Engineer: The target is cytochrome c556 from Gammaproteobacteria: MTPFVMKTTLIVATLALLAGSAQAQEGTAEGLVAGMERADMTYRELMEVMGGASGLMHEGILRQNPQMVKSGANIILTHPAPSHDPWAIMAEEDQAGFKSSLVAFDKLLDEYSESTAAAASERDWPAASQALQELNTACVSCHAMWKDKVK

The starting minibinder is: MRLARAALRLLKRLARKGTSMKVLEWYLNVVEMLAKYLGDDPEEAAEIIRQAREVVREAKRRRAR

This is the structural model for those sequences.
Amino acid sequence: MTPFVMKTTLIVATLALLAGSAQAQEGTAEGLVAGMERADMTYRELMEVMGGASGLMHEGILRQNPQMVKSGANIILTHPAPSHDPWAIMAEEDQAGFKSSLVAFDKLLDEYSESTAAAASERDWPAASQALQELNTACVSCHAMWKDKVK
Amino acid sequence: MRLARAALRLLKRLARKGTSMKVLEWYLNVVEMLAKYLGDDPEEAAEIIRQAREVVREAKRRRAR
């Protein structure tokens, strides 16, 4: 009986499957984009829309206008994907790290957009302001990591 | 009004490129909100919104054929 040989065979097959499955695994940048409808727009153009939506939320908080905050949050929550793979804006050696950031920051953008709108709907303006600051920090963090590396 | 004008230009491109009605309506909302809430010229905002709505209506008519 050679348990080591069985383990080695399973490991090789598992590694091959995991490598392929990693490309299709839930929670990948590819899976995230595949779940979205595409628009004929670039990643840069999408980011300009996201900036505008964030501006709407900020202005809504300053004006104590829940509808403005909700409108901006909804734009972020329901946006389409760009017409190209977002990571194509990066050199090949940076694409894997950028993909990981896309997955992580997509979740944060959704969470903080929802929190900001929820606080605004309760007219809890200090909580809405705090949630928007967290959204802004997520945006700035991703830009600090990647913006200077855009081709 | 700079952001709203830029958004209107992009909406026109999306309509020409055969973008789905769902995405066009999403982006129409973007144009309307930017013009309405972040603009400083109500007459220009109304004109931008009018043009954006016409773009989407025309795209809908073309797709019905």
């Amino acid at each position: 009986m050679t348990p080591f040989v069985m383990k080695t065979t399973l490991i090789v097959a598992t590694l091959a499957l995991l490598a392929g499955s990693a490309q299709a695994q839930e929670g990948t940048a590819e899976g995230l984009v595949a779940g979205m409808e595409r628009a004929d727009m670039t990643y840069r153009e999408l980011m300009e829309v996201m900036g505008g939506a964030s501006g709407l939320m900020h202005e809504g908080i300053l004006r104590q206008n829940p509808q403005m905050v909700k409108s901006g949050a909804n734009i972020i929550l329901t946006h389409p994907a760009p017409s190209h793979d977002p990571w194509a804006i990066m050199a090949e050696e940076d694409q894997a790290g950028f993909k990981s950031s896309l997955v992580a920051f997509d979740k944060l953008l959704d969470e903080y957009s929802e929190s900001t709108a929820a606080a605004a709907s309760e007219r809890d303006w200090p909580a809405a302001s705090q949630a928007l600051q967290e959204l802004n920090t997520a945006c700035v963090s991703c830009h600090a990591m990647w913006k200077d590396k855009v081709k | 009004m700079r952001l709203a004008r830029a958004a209107l230009r992009l909406l026109k491109r999306l309509a020409r490129k055969g973008t789905s009605m769902k995405v066009l309506e999403w982006y129409l909302n973007v144009v309307e909100m930017l013009a309405k809430y972040l603009g400083d010229d109500p007459e220009e905002a109304a004109e931008i919104i009018r043009q954006a709505r016409e773009v989407v209506r025309e795209a809908k008519r073309r797709r019905a054929r």

Where do they meet?

Analyst: The binder's first helix and the following loop lie against target Glu37, Asp40, Met41 and Glu45. Its second helix covers a largely nonpolar patch that includes target Val49, Leu56, Met68, Ile75 and Pro80. All structures and binding outcomes here are computed rather than measured.

Engineer: Binder Thr19, in the loop, has no stable contact. How would Thr19 to Asn change engagement with the target?

Analyst: It greatly strengthens predicted engagement. Asn19 rests against target Asp40 and hydrogen-bonds to its backbone, probably because the amide reaches farther than threonine's hydroxyl. This variant becomes the parent, the design that later rounds build on and are compared with.

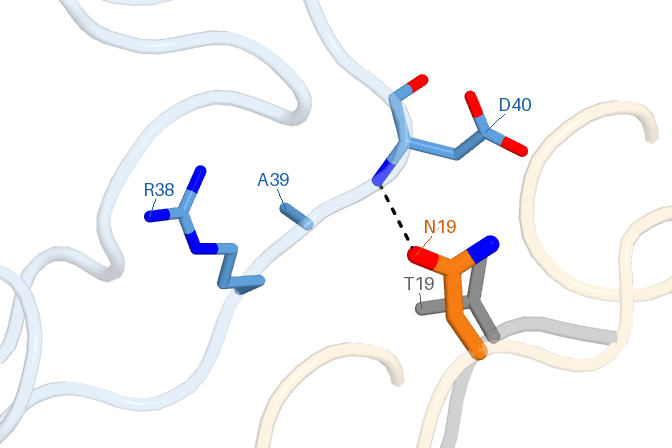
Thr19 to Asn beside target Arg38, Ala39 and Asp40, with the old side chain gray, the new one orange and target residues blue. The close-ups each come from a single predicted structure, whose polar contacts are dashed; some don't hold up in repeat predictions, and the text doesn't count them.

Engineer: Binder Val23, in the second helix, touches target Ala39. Does Val23 to Met damage the interface?

Analyst: Yes, predicted binding suffers badly. Met23 adds target Glu37 and Pro80, but binder Trp26 loses its hydrogen bond to the backbone of target Ile75. The longer side chain may crowd the tryptophan. The parent stays.

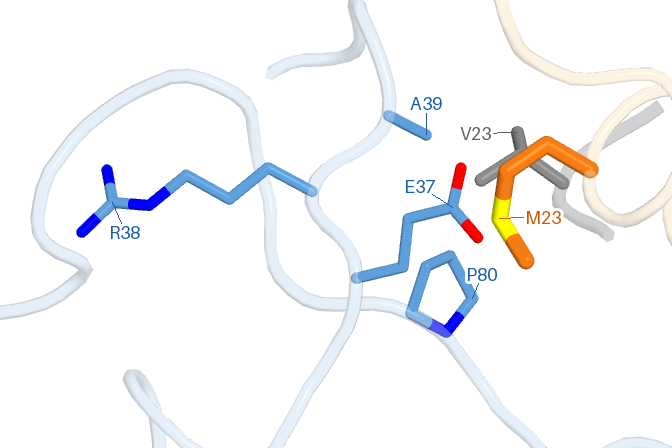
Val23 to Met near target Glu37, Ala39 and Pro80.

Engineer: Binder Arg13, in the first helix, salt-bridges target Glu45 and hydrogen-bonds to the backbone of target Asp40. Verdict on Arg13 to Asn?

Analyst: Detrimental, by prediction, so it is dropped. Both interactions vanish, presumably because asparagine is short and uncharged.

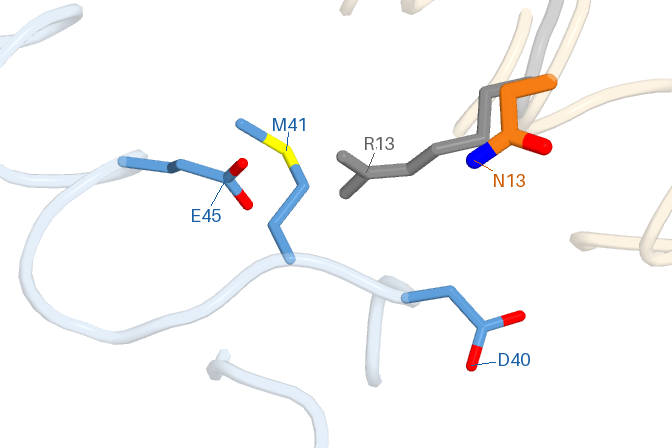
Arg13 to Asn near target Asp40 and Glu45.

Engineer: Binder Leu38, in the second helix, has no lasting contact. Might Leu38 to Glu bind more poorly?

Analyst: No, similar binding is expected. Glu38 finds no partner either, which may explain why the charge is tolerated. The parent keeps leucine.

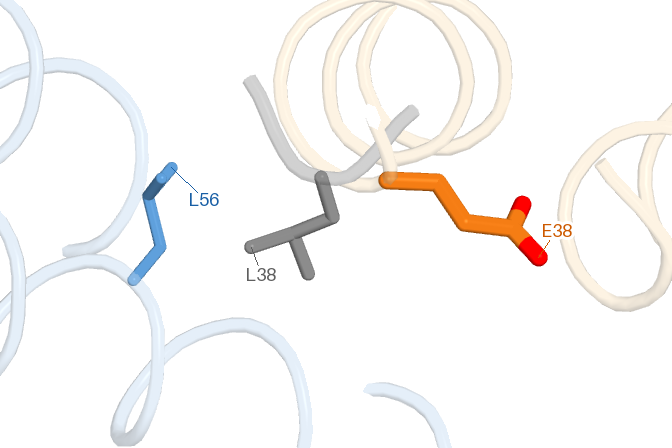
Leu38 to Glu near target Leu56.

Engineer: Binder Tyr37, in the second helix, lies against target Leu56 and Met68, and its backbone hydrogen-bonds to target Arg63. Is Tyr37 to Ile, together with Arg13 to Ile and Val23 to Asp, likely to make the binder stickier?

Analyst: No, it is predicted to be far less sticky and is discarded. No reliable bound arrangement emerges. Losing the salt bridge and adding an acid near the target's acidic loop could both hurt, but the blame can't be apportioned.

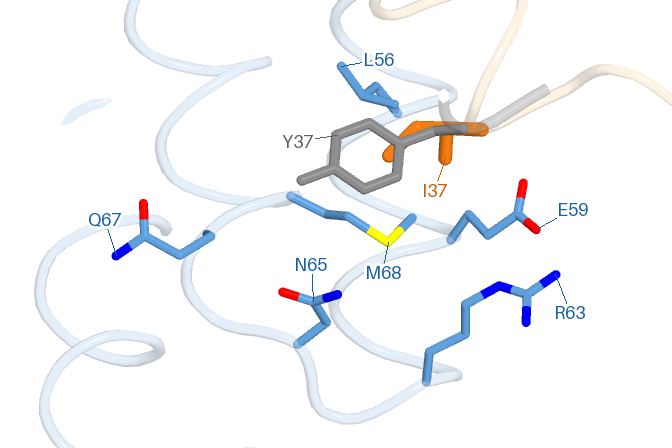
Tyr37 to Ile near target Leu56, Arg63 and Met68.

Engineer: Binder Lys17, in the first helix, touches target Asp40, and binder Lys22, in the second, touches target Glu37. Is binding preserved with Lys17 to Arg, Lys22 to Gln and Tyr37 to Lys?

Analyst: No, predicted binding is sharply reduced, and the parent stands. The binder's placement is too uncertain to read contacts from. Lysine may suit the tyrosine's nonpolar partners poorly, though this round doesn't isolate it.

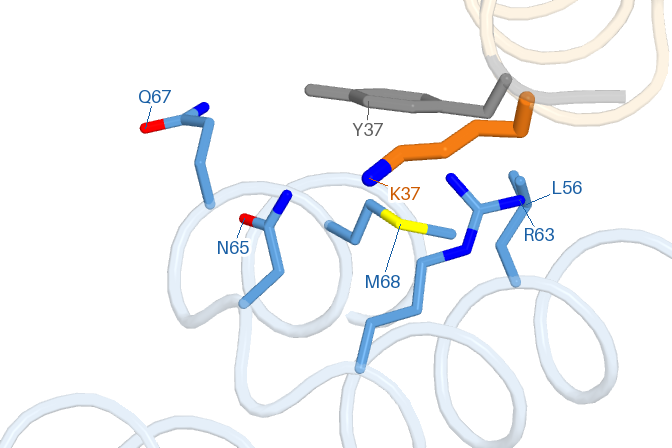
Tyr37 to Lys, laid onto the parent's pose, near target Leu56, Arg63 and Met68.

Engineer: Binder Tyr27, in the second helix, leans on target Met41. How would Tyr27 to Leu change engagement?

Analyst: It strengthens modelled engagement and is carried forward. Leu27 has no steady contact here, but binder Leu10, Trp26 and Leu34 pick up target Met41, Met50 and Gly52, respectively, while some other contacts lapse. Removing the bulky ring may let the helices settle differently.

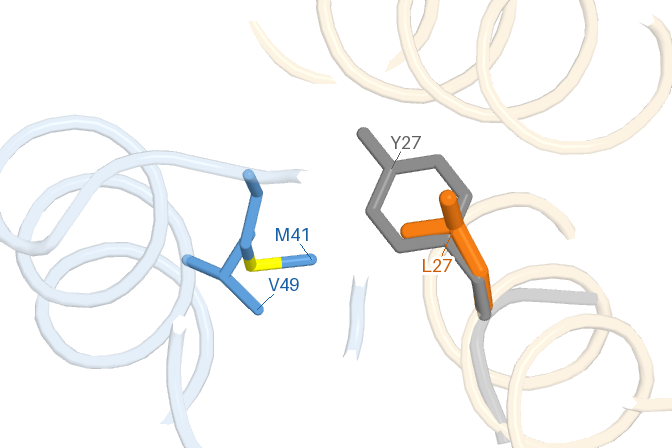
Tyr27 to Leu near target Met41 and Val49.

Engineer: Binder Asn19 holds the backbone of target Asp40. Can you tell me whether Asn19 to Ser damages the interface?

Analyst: Yes, binding is expected to suffer, so asparagine stays. Serine only grazes target Asp40. Like threonine, it seems too short to make the hydrogen bond.

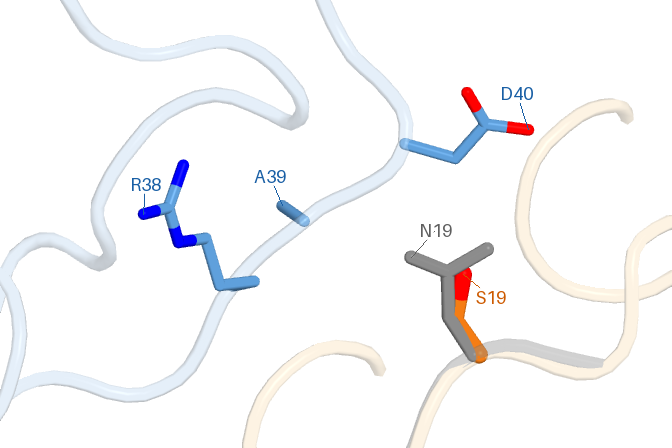
Asn19 to Ser near target Arg38, Ala39 and Asp40.

Engineer: Binder Asn29, in the second helix, just brushes target Ile75. Verdict on Asn29 to Leu?

Analyst: Neutral in the prediction, and not adopted. Leu29 sits more fully against target Ile75, a sensible nonpolar pairing, and the contacts don't explain the lack of benefit.

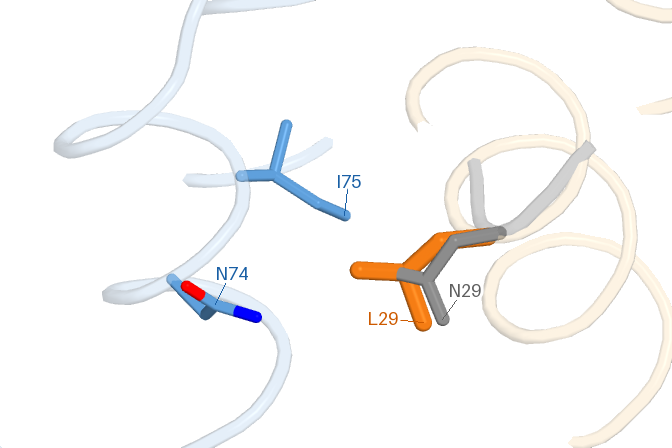
Asn29 to Leu near target Asn74 and Ile75.

Engineer: Target Glu37 takes a hydrogen bond from Ser20 in the binder's loop and touches binder Lys22, while binder Tyr37 covers target Leu56 and Met68. Might Ser20 to Thr, Lys22 to Arg and Tyr37 to His together bind more poorly?

Analyst: No, predicted binding is similar, and the parent is unchanged. Thr20 keeps the hydrogen bond, Arg22 salt-bridges target Glu37, and His37 retains the tyrosine's contacts. Each replacement apparently conserves enough of the original chemistry.

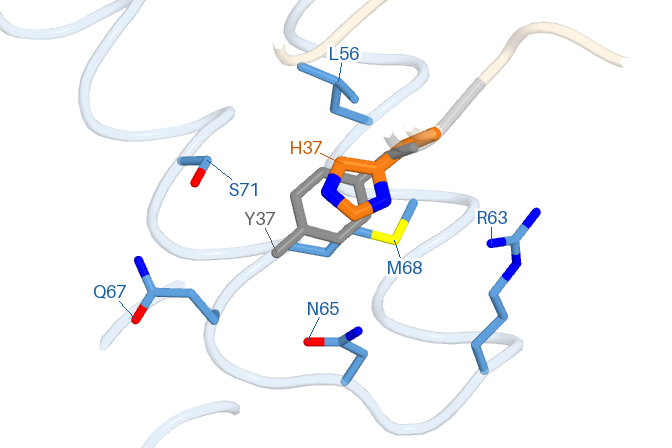
Tyr37 to His near target Leu56, Arg63 and Met68.

Engineer: Binder Arg13 still links target Asp40 and Glu45. Is Arg13 to Lys likely to make the binder stickier?

Analyst: No, expected binding is about the same, and arginine stays. Lysine loses the backbone hydrogen bond but keeps the salt bridge to target Glu45. Set beside the asparagine result, this suggests that a long, positive side chain is what counts.

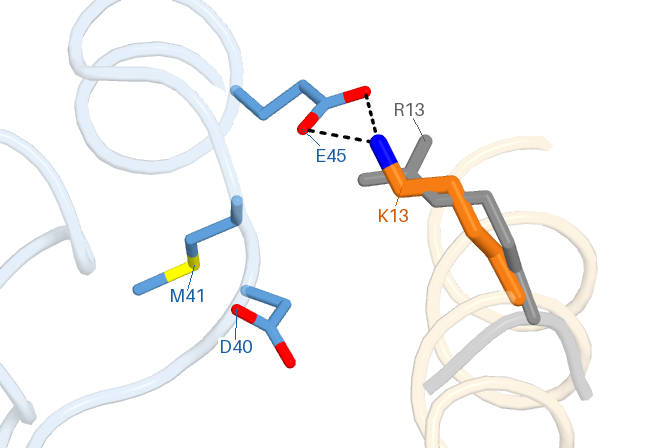
Arg13 to Lys near target Asp40 and Glu45.

Engineer: In the binder's first helix, Leu14 touches target Asp40. In its second, Met33 meets target Ser71, and Leu34 meets target Gly52 and Leu56. Is binding preserved with Leu14 to Ala, Met33 to Gln and Leu34 to Phe?

Analyst: Preserved and improved, by prediction, so all three enter the parent. Ala14 hardly reaches target Asp40. Gln33 hydrogen-bonds to target Ser71 and touches target Ile75, while Phe34 spreads over target Val49, Gly52 and Ala53. Plausibly the amide suits the serine's hydroxyl, and the small glycine and alanine leave room for a ring, but no single mutation can take the credit.

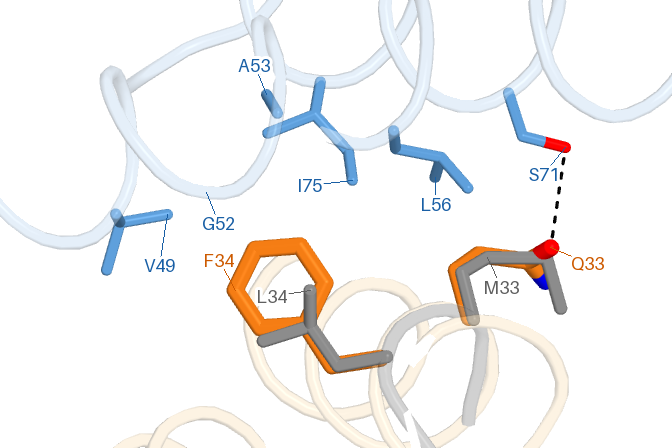
Leu34 to Phe and Met33 to Gln near target Val49, Gly52, Ala53, Ser71 and Ile75.

Engineer: Binder Trp26, in the second helix, nestles among target Val49, Met50, Ile75, Thr78, His79 and Pro80, hydrogen-bonding to Ile75 and Thr78. How would Trp26 to Met change engagement?

Analyst: It weakens predicted engagement and is dropped. Met26 keeps only target Pro80, and binder Leu27 loses the contact it now has with target Met41. Methionine is nonpolar too, so the indole's breadth and hydrogen bonding probably matter.

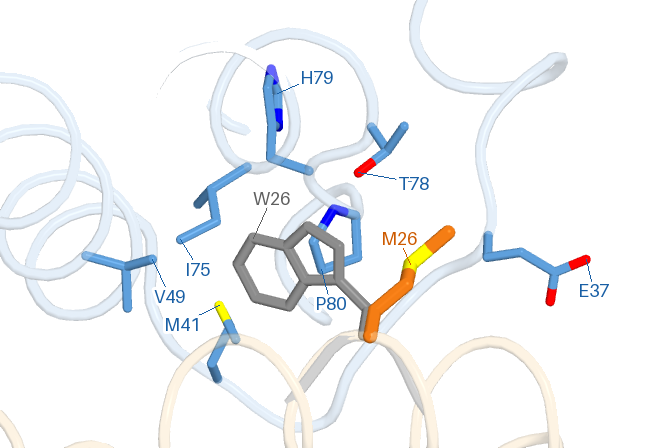
Trp26 to Met near target Val49, Ile75, Thr78 and Pro80.

Engineer: Binder Leu3, in the first helix, touches target Glu48, binder Lys22 touches target Glu37, and Trp26 fills that same pocket. Do Leu3 to Lys, Lys22 to Ser and Trp26 to Asp damage the interface?

Analyst: Yes, computed binding suffers severely, and the parent stands. Lys3 shifts to target Gly52, Ser22 scarcely meets target Glu37, and Asp26 only skims target Thr78 and Pro80. A small acid in a mostly nonpolar pocket is a likely cause, though the other mutations may contribute.

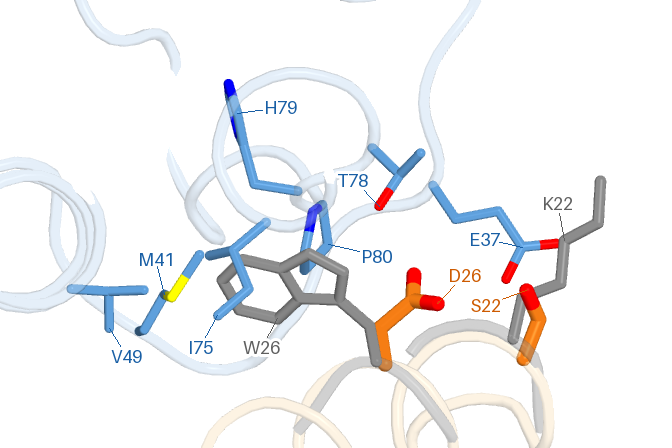
Trp26 to Asp and Lys22 to Ser near target Glu37, Ile75, Thr78 and Pro80.

Engineer: Binder Arg2, early in the first helix, salt-bridges target Glu48. Verdict on Arg2 to Glu?

Analyst: Neutral, as modelled, and not adopted. The bridge disappears with nothing replacing it. An ion pair so near the chain's end may contribute little.

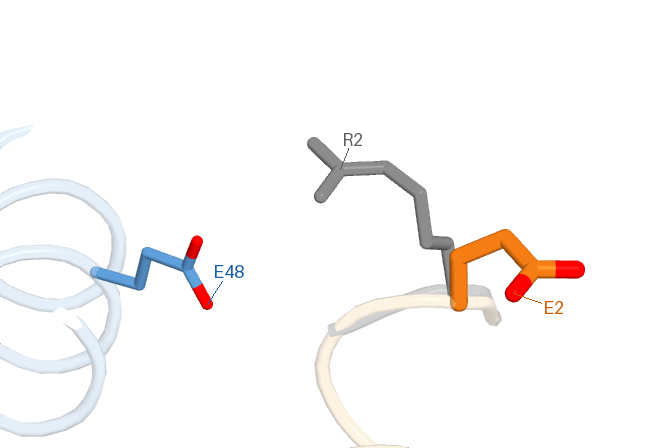
Arg2 to Glu near target Glu48.

Engineer: Binder Leu3 also rests on target Glu48. Might Leu3 to Ile bind more poorly?

Analyst: No, similar binding is expected, and leucine stays. Ile3 merely brushes target Gly52, which again suggests that this end carries little of the interface.

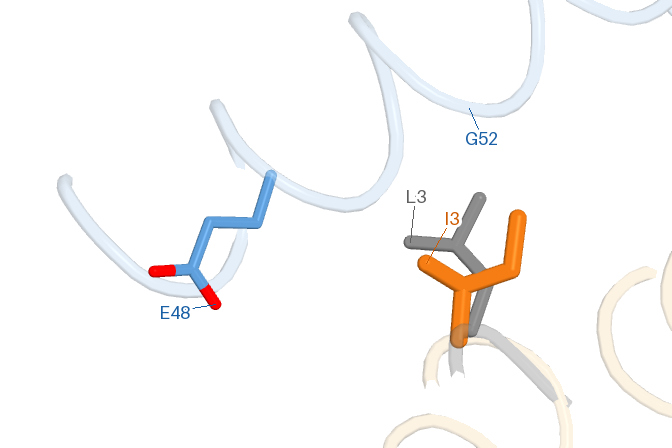
Leu3 to Ile near target Glu48 and Gly52.

Engineer: Which design ranks highest overall?

Analyst: The one carrying Leu14 to Ala, Thr19 to Asn, Tyr27 to Leu, Met33 to Gln and Leu34 to Phe. Its interface is confidently modelled, and it is predicted to bind far better than the start: MRLARAALRLLKRAARKGNSMKVLEWLLNVVEQFAKYLGDDPEEAAEIIRQAREVVREAKRRRAR

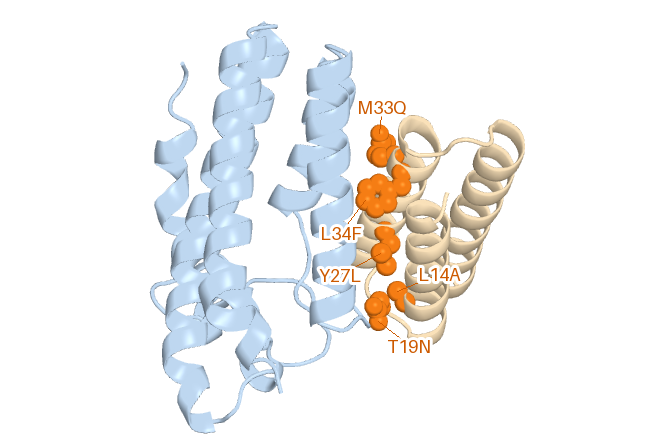
The whole final complex, with the target pale blue, the binder pale orange and side chains that differ from the start as orange spheres.

Engineer: What does this target want from a binder?

Analyst: Along the target's acidic stretch, the predictions favor asparagine at binder position 19, reaching the backbone of target Asp40, and arginine or lysine at 13, pairing with target Glu45. On the nonpolar patch they favor binder Trp26 as the anchor, flanked by valine over methionine at 23 and leucine over tyrosine at 27. Binder Ala14, Gln33 and Phe34 are favored as a set. A ring at binder position 37 looks suitable against target Leu56 and Met68, though that evidence comes only from combined mutations.

Binder positions 2, 3, 29 and 38 tolerate the replacements tried. The predictions argue against a short hydroxyl side chain at 19, a short neutral one at 13, extra bulk at 23, and giving up the tryptophan.